Editing a minibinder against the twitching motility protein PilT

A tyrosine flanked by two aspartates marked the site on the twitching motility protein PilT from Snodgrassella, placing an aromatic ring in the middle of an acidic loop. A helical minibinder of 68 residues was edited against this loop and the helices beside it. All structures and binding outcomes described here were computed, not measured.

Target sequence: MVKFLIDTNVFIQAKNFHYQFCFCEKFWNLILDLHERNILYSVKSVFYELTISNNKDELANWVTNNRPESFWLDHDKAASKYTEVINWAHNSQKFQEKAISDFADYDTADAWLVSYAAQFDYSIISQEKSNPDAKKKIYLADVAKEFNVPYFTIYEFLTKYTKPDFCYK

Starting binder sequence: SRKVRFAVKMHIKNLKKIVKLEKERSELMLNVYLTNVDNLEGVSEEEIEEGKEELRKTFEKLLEELKQ

Structure prediction before any mutation:
């Protein structure tokens, strides 16, 4: 069975634009249902990014109130692959030091997401686009490609893996 | 080497944050960062060992500061 890790920006974009709570509660219920079916997870660093806010908003409240501990995986278990990912960033010689430092910041979810996915055979759901020539930022989609991690937008995921059950008119 | 100094500086910054949270997690991450320095390409074994020793000594100082 294919398992997925969902990135911070999917939650944020859903709340702000595409699947707002006030008109698309089914999206948020689908997230919980997919987890109960052992399909959808994320990591603790994504939870912290969603809840570290000066303005406690509807999204922060939702993740706090609908937080089965099993959904938020302990990314420290992927320390072995994390080491490989950080080594790659340092040894690639194409990134500026700030880009490497930001990517390897312990509190930053991207490196942990790709490391967990690579180590335990998950796919990633994220809205971040590829930019393989960038020197000022290390992009999650490009790291996923480097480490052979399948990578999907939320729209690709919903179309391919949730079938017609998520279709609304 | 500039590469080793950058890596060690970056790892020390992260260790300072982690050691305040949990000792066991900080020990895990020290091992991750020691391995990262060990695997830096294009640098001598001597500079690698100097960088690793700086990390170990700095980590010990951080733990001692927490006891006080």
């Amino acid at each position: 069975m294919v398992k997925f890790l969902i990135d911070t920006n999917v939650f944020i974009q859903a709340k702000n634009f595409h699947y707002q709570f006030c008109f698309c509660e089914k999206f948020w219920n689908l997230i919980l249902d997919l987890h109960e079916r052992n399909i959808l997870y994320s990591v603790k660093s994504v939870f912290y990014e969603l809840t570290i806010s000066n303005n406690k908003d509807e999204l922060a409240n939702w993740v706090t109130n609908n937080r089965p501990e099993s959904f938020w995986l302990d990314h420290d278990k992927a320390a072995s692959k994390y080491t490989e990912v950080i080594n790659w960033a340092h040894n690639s010689q194409k990134f500026q030091e700030k880009a490497i430092s930001d990517f390897a910041d312990y509190d930053t979810a991207d490196a942990w997401l790709v490391s967990y996915a690579a180590q335990f055979d998950y796919s990633i759901i994220s809205q971040e686009k590829s930019n393989p020539d960038a020197k000022k930022k290390i992009y999650l989609a490009d790291v996923a490609k480097e480490f052979n991690v399948p990578y999907f937008t939320i729209y690709e995921f919903l179309t391919k893996y949730t079938k017609p059950d998520f279709c609304y008119k | 080497s500039r590469k080793v100094r950058f890596a060690v500086k970056m790892h020390i910054k992260n260790l300072k944050k982690i050691v305040k949270l949990e000792k066991e997690r900080s020990e895990l991450m020290l091992n991750v960062y020691l391995t990262n320095v060990d695997n830096l390409e294009g640098v001598s074994e001597e500079e690698i060992e100097e960088g690793k020793e700086e990390l170990r000594k700095t980590f010990e100082k951080l733990l001692e500061e927490l006891k006080q």

The binder's first helix ran past target H90 and I100 to that tyrosine, Y106. Its second helix and the following loop lay along the target from D76 to N91. Each candidate was made from the best design so far, called the baseline, and its edits were carried forward only if it improved on that design. All edited positions belonged to the binder.

The first candidate was K17->A/L28->Y. K17 had formed salt bridges with target D105 and D107, and L28 had rested against target D76 and A79. With these edits, the binder was predicted to bind less avidly. A17 touched target Y106 and Y28 hydrogen-bonded to the backbone of target D76, while binder M29 and V32 lost some packing. Removing the charge beside the acidic loop was a plausible cause, although neither edit was tried alone.

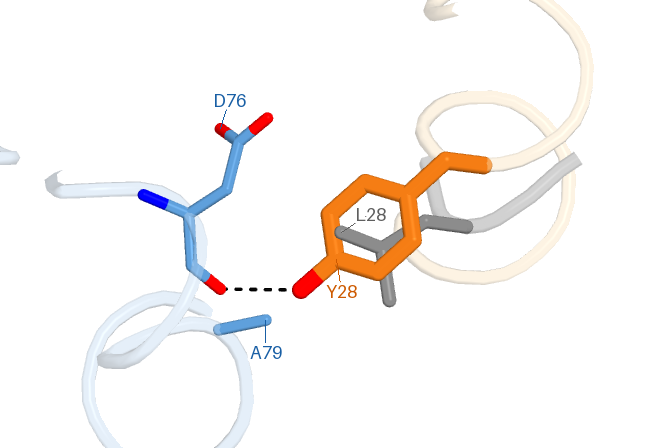
Binder edit L28->Y, with the old side chain in gray, the new one in orange, and target D76 and A79 in blue. Here and below, any dashes link polar atoms that lie close in one sampled model; the text goes by what most predictions agree on, which may be fewer bonds.

In N14->E/E41->D, the asparagine had hydrogen-bonded to the target backbone at A104 and Y106, and the glutamate had made a backbone hydrogen bond with target N91. Predicted binding went down sharply. The binder could no longer be placed reliably. A carboxylate at position 14 would lack the amide's hydrogen bond donor and sit near target D105, though D41 may also have contributed.

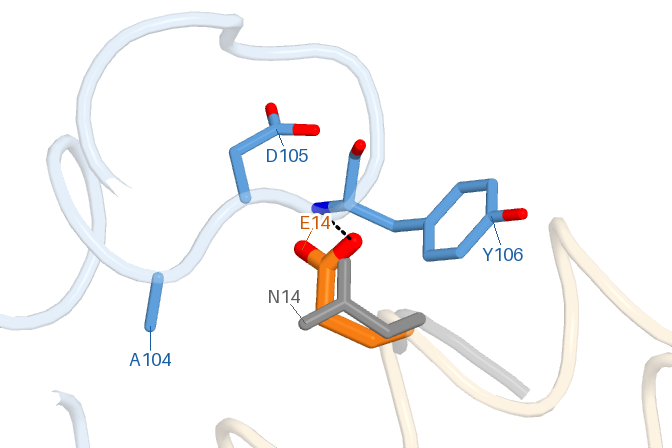
Binder edit N14->E beside target A104, D105 and Y106.

F6->V/K17->L replaced a ring nestled among target H90, E97, I100 and S101, along with the lysine paired with the loop's aspartates. The change seemed to hurt badly in the prediction. No dependable binding arrangement emerged. Valine was probably too small to cover the ring's patch, and leucine could not form salt bridges.

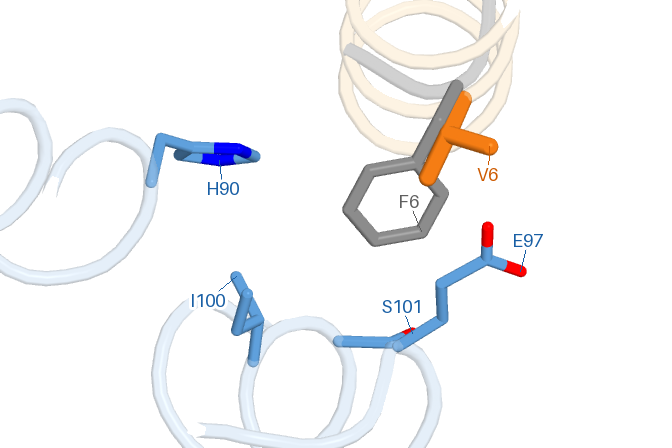
Binder edit F6->V with target H90, E97, I100 and S101.

S26->A/L28->I altered the second helix, where S26 had no lasting target contact and L28 lay against target D76 and A79. With this pair, the binder was expected to bind more avidly, and it became the baseline. A26 stayed off the interface and I28 only grazed target A79, so the contacts did not explain the gain. Alanine's preference for helices may have steadied the fold.

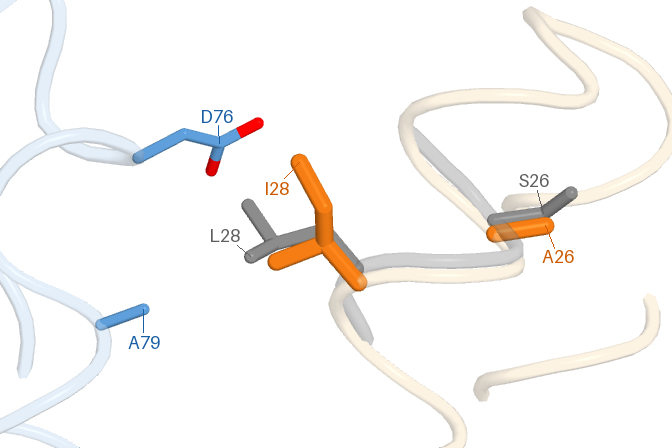
Binder edits L28->I and S26->A, shown with target D76 and A79.

N39->F/E41->D changed two residues around the end of the second helix, both linked to target N91 through backbone hydrogen bonds. Computed binding fell steeply. Both bonds survived, and D41 still leaned on target N91, leaving the loss unexplained by the contacts. E41->D had now appeared in two poor candidates, but never by itself.

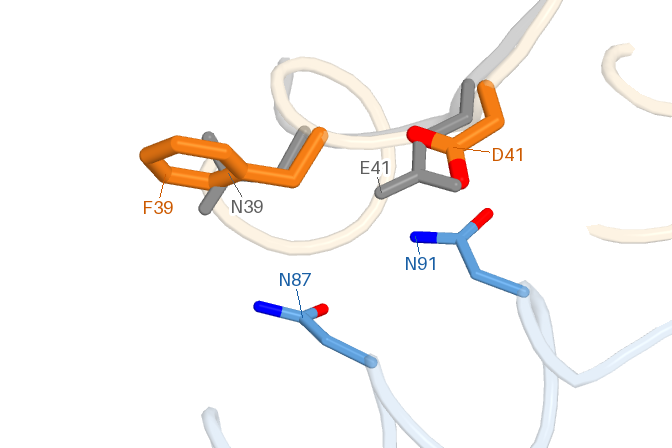
Binder edits N39->F and E41->D near target N87 and N91.

In R2->S/V32->F, the arginine had formed a salt bridge with target E97, and the valine had sat against target Y82 and T83. The change appeared to do considerable harm to modelled binding. S2 only brushed target E97, F32 lay on target A79 and S80 instead, and binder K3 lost its hydrogen bond to target N91. The ring may have been too bulky for the valine's place, compounding the loss of a charge pair.

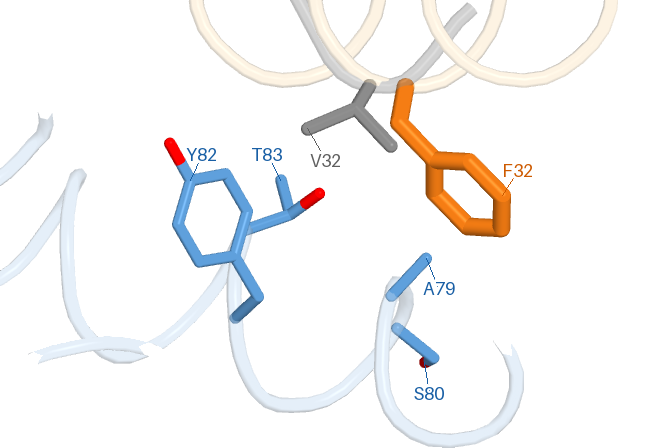
Binder edit V32->F with target A79, S80, Y82 and T83.

M10->F/R25->Y introduced two aromatic rings. M10 had fitted among target H90, I100, S101 and A104, and R25 had paired with target D76. With these edits, the binder was predicted to bind far less avidly. Its position on the target became uncertain. A rigid ring perhaps could not occupy the space that flexible methionine had filled, and tyrosine offered no positive charge to the aspartate.

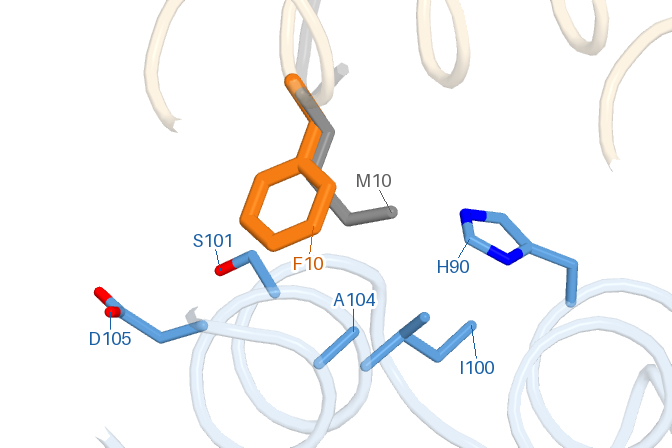
Binder edit M10->F with target H90, I100, S101, A104 and D105.

V32->L/L40->M exchanged nonpolar side chains that had touched target Y82 and T83, and target H90, respectively. Predicted binding dropped a long way. There was no trustworthy model of the complex from which to read new contacts. Since both edits preserved hydrophobic character, shape probably mattered at one or both positions.

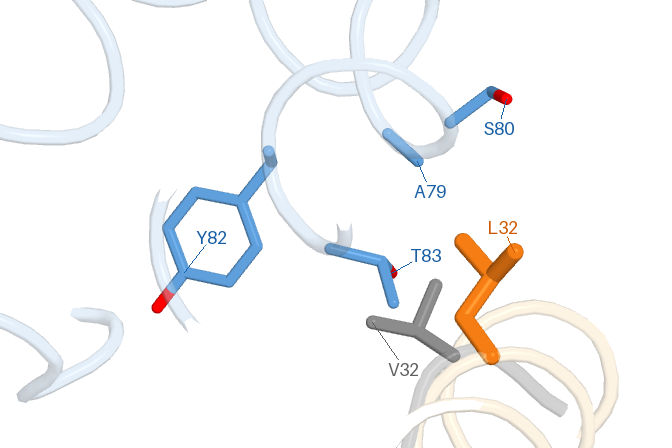
Binder edit V32->L with target A79, S80, Y82 and T83.

I28->K/V32->L again replaced the valine on target Y82 and T83, this time with an edit to the isoleucine that skimmed target A79. The change seemed to hurt predicted binding greatly. K28 hydrogen-bonded to the backbone of target D76, while L32 left the valine's partners for target A79. Phenylalanine had shifted similarly, suggesting that larger side chains fitted poorly at position 32, although each had come with another edit.

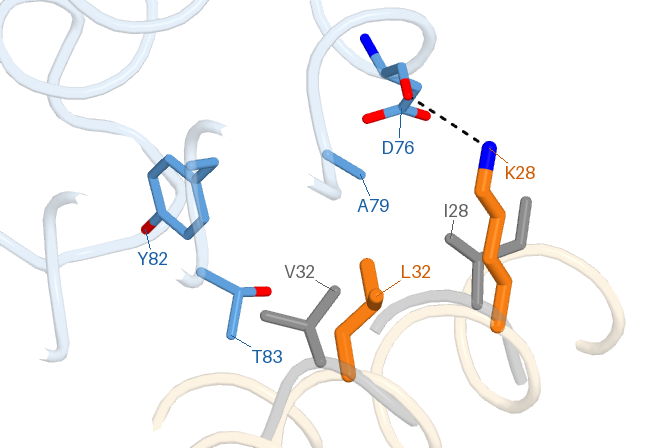
Binder edits V32->L and I28->K with target D76, A79, Y82 and T83.

R25->D/N36->I reversed the charge facing target D76 and replaced an amide hydrogen-bonded to target N87. With both edits, the binder was expected to hold the target more tightly, and it became the baseline. D25 made no lasting contact, but I36 settled against target T83, I86 and N87 with a backbone hydrogen bond to the last, and binder N39 gained a hydrogen bond to the same residue. The added nonpolar packing probably outweighed the lost salt bridge.

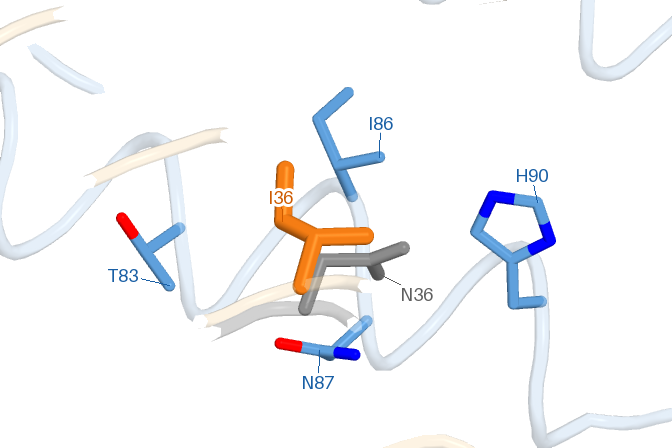
Binder edit N36->I beside target T83, I86, N87 and H90.

I28->F/I36->L replaced one isoleucine lightly touching target A79 and another seated on target T83, I86 and N87. Computed binding went down. F28 reached target D76 and A79, while L36 kept T83 and I86 but lost N87. Binder T35 and N39 also gave up contacts. Leucine branches farther from the backbone than isoleucine and may have matched this surface less well.

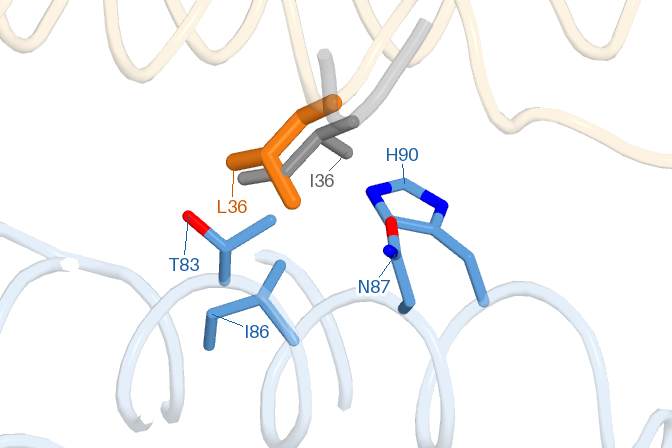
Binder edit I36->L with target T83, I86, N87 and H90.

In D25->R/A26->S/I36->S/F59->Y, only I36 had been in steady contact with the target, at T83, I86 and N87. The combination seemed to hurt in the prediction. R25 regained its salt bridge to target D76 and hydrogen-bonded to target Y106, while S26 and Y59 stayed off the interface. S36 kept only the backbone bond to target N87. Lost packing was a likely cost, possibly with a less stable helix around S26.

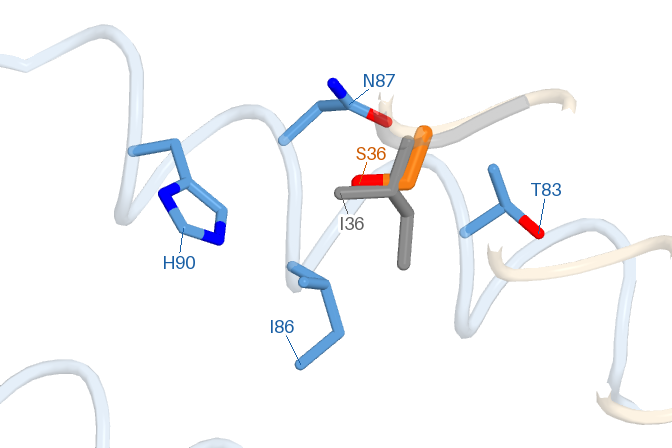
Binder edit I36->S with target T83, I86, N87 and H90.

R2->K/F6->Y made two conservative edits, to the partner of target E97 and to the ring among target H90, E97, I100 and S101. Predicted binding fell sharply. Neither new residue held a steady contact, and binder M10 lost touch with target A104. The added hydroxyl may have been hard to accommodate, and lysine's shorter reach may have loosened the same end of the helix.

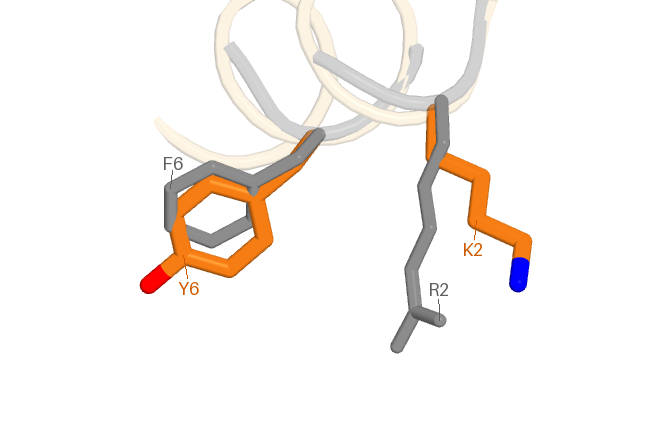
Binder edits F6->Y and R2->K, with the old binder overlaid on the new pose and no target residue drawn.

M10->E/L40->A changed two residues that both touched target H90, with M10 also reaching target I100, S101 and A104. With these edits, the binder was expected to bind much more weakly. It found no well-defined position on the target. Putting a charge into a largely nonpolar patch was probably costly, as was trimming the leucine to a methyl group.

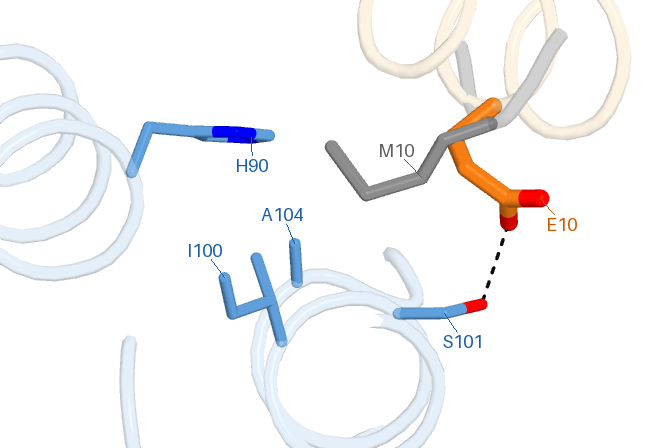
Binder edit M10->E with target H90, I100, S101 and A104.

In A7->V/I36->E, the alanine had just reached target H90, and the isoleucine had covered target T83, I86 and N87. Modelled binding declined. V7 pressed against target H90 and E36 retained the isoleucine's partners, so the contacts alone gave no explanation. Partly burying a carboxylate beside target I86 may have carried a penalty, or valine may have suited the helix less well than alanine.

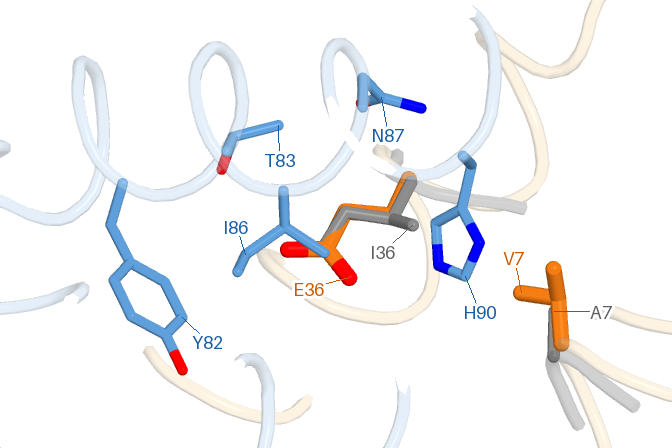
Binder edits I36->E and A7->V with target Y82, T83, I86, N87 and H90.

R2->G/K3->L/K17->I/E41->Q removed four charges. R2 had paired with target E97 and K17 with target D105 and D107, while K3 and E41 had bonded to target N91. The change appeared very damaging to predicted binding. G2 lost contact, L3 and I17 rested on target H90 and Y106 respectively, and Q41 kept its predecessor's contacts. Binder K13 picked up a salt bridge to target D105, which apparently could not replace the missing polar interactions.

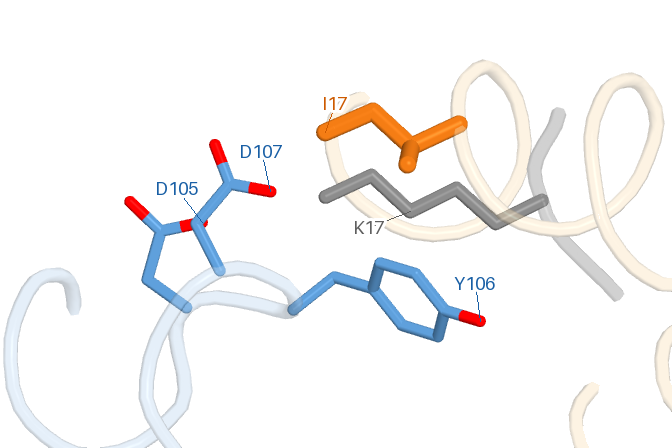
Binder edit K17->I beside target D105, Y106 and D107.

E22->S/D25->R/I28->F/L66->V changed three residues without steady target contacts, plus I28, which grazed target A79. With these edits, the binder was predicted to bind more avidly, and all four entered the baseline. R25 paired with target D76 and hydrogen-bonded to target Y106, F28 lay on target D76 and A79, and S22 and V66 stayed off the interface. R25 and F28 had each appeared in a weaker candidate that also replaced I36. Their contacts may have paid off with I36 retained, although no single edit could be credited.

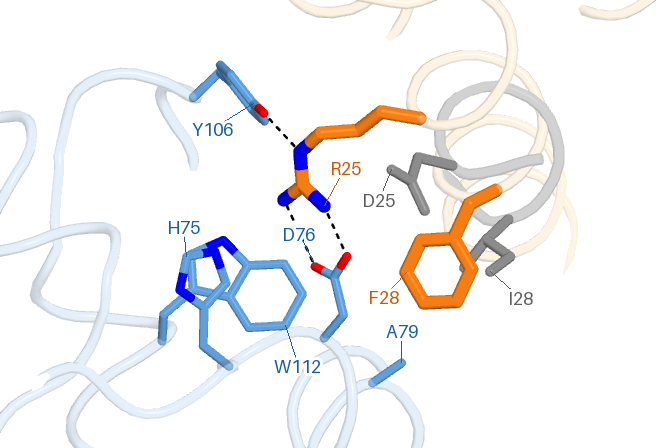
Binder edits D25->R and I28->F, with the old binder overlaid on the new pose, beside target H75, D76, A79, Y106 and W112.

R2->K/I36->M revisited the salt bridge to target E97 and the packing on target T83, I86 and N87. Predicted binding stayed about level, and the baseline was kept. K2 scarcely reached target E97, while M36 held the isoleucine's contacts and added target Y82, and binder N39 engaged target N87. Either both edits were tolerated, or a gain from methionine offset a loss from lysine.

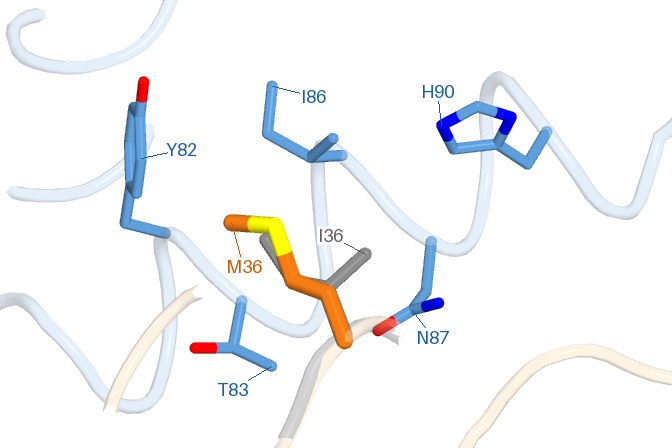
Binder edit I36->M with target Y82, T83, I86, N87 and H90.

In K3->N/M10->H/R25->Y/L40->W, K3 had bonded to target N91, M10 had filled the patch around target I100, R25 had linked target D76 and Y106, and L40 had touched target H90. The change seemed to hurt computed binding severely. N3 merely brushed target E97, Y25 hydrogen-bonded to target D76, and W40 stayed on target H90. H10 turned to hydrogen bonds with target S101 and D105, while binder F6 lost target H90 and I100 and binder R2 lost its salt bridge. The new polar contacts probably could not compensate for the first helix's disrupted packing.

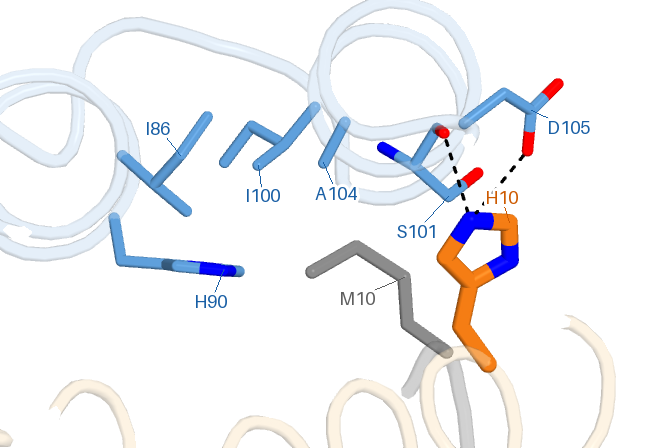
Binder edit M10->H with target I86, H90, I100, S101, A104 and D105.

The best design overall carried E22->S/S26->A/L28->F/N36->I/L66->V relative to the start, with R25 removed and later restored. It was predicted to bind far better than the starting binder, and its interface was modelled with confidence.

Final binder sequence: SRKVRFAVKMHIKNLKKIVKLSKERAEFMLNVYLTIVDNLEGVSEEEIEEGKEELRKTFEKLLEEVKQ

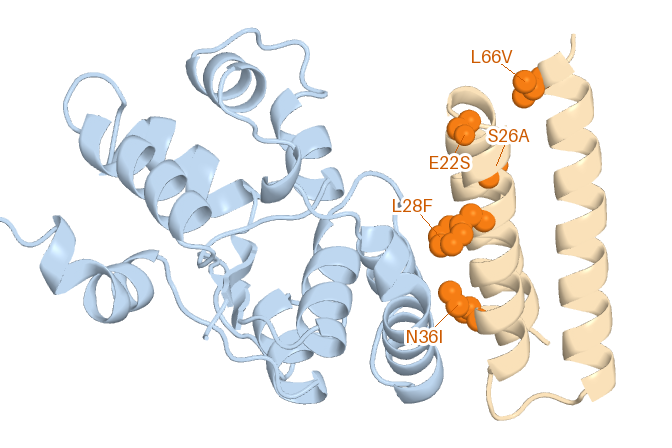
The final complex, with the target in pale blue, the binder in pale orange, and side chains that differ from the start as orange spheres.

On the binder's first helix, the predictions favored phenylalanine at position 6 and methionine at 10 against target H90 and I100, with asparagine at 14 bonding to the loop backbone. They also favored positive side chains facing the target's acids: R2 opposite E97, K17 opposite D105 and D107 and, less strictly, R25 on the second helix opposite D76. Elsewhere on that helix, they favored a small valine at 32 against target Y82 and a nonpolar residue at 36 spanning target T83, I86 and N87, preferably isoleucine, with methionine a possible alternative. Position 28 was more permissive, and the best design kept L40 on target H90 and K3, N39 and E41 around target N91.

The predictions disfavored candidates that enlarged position 32, resized the side chain at 6, put a ring or a charge at 10, placed an acid at 14, 36 or a shorter one at 41, shrank 36, or stripped positive charge from the first helix. Because edits always came in groups, these preferences remained inferences. Together they pointed to closely fitted nonpolar side chains at the centre of the interface, bordered by positive charges.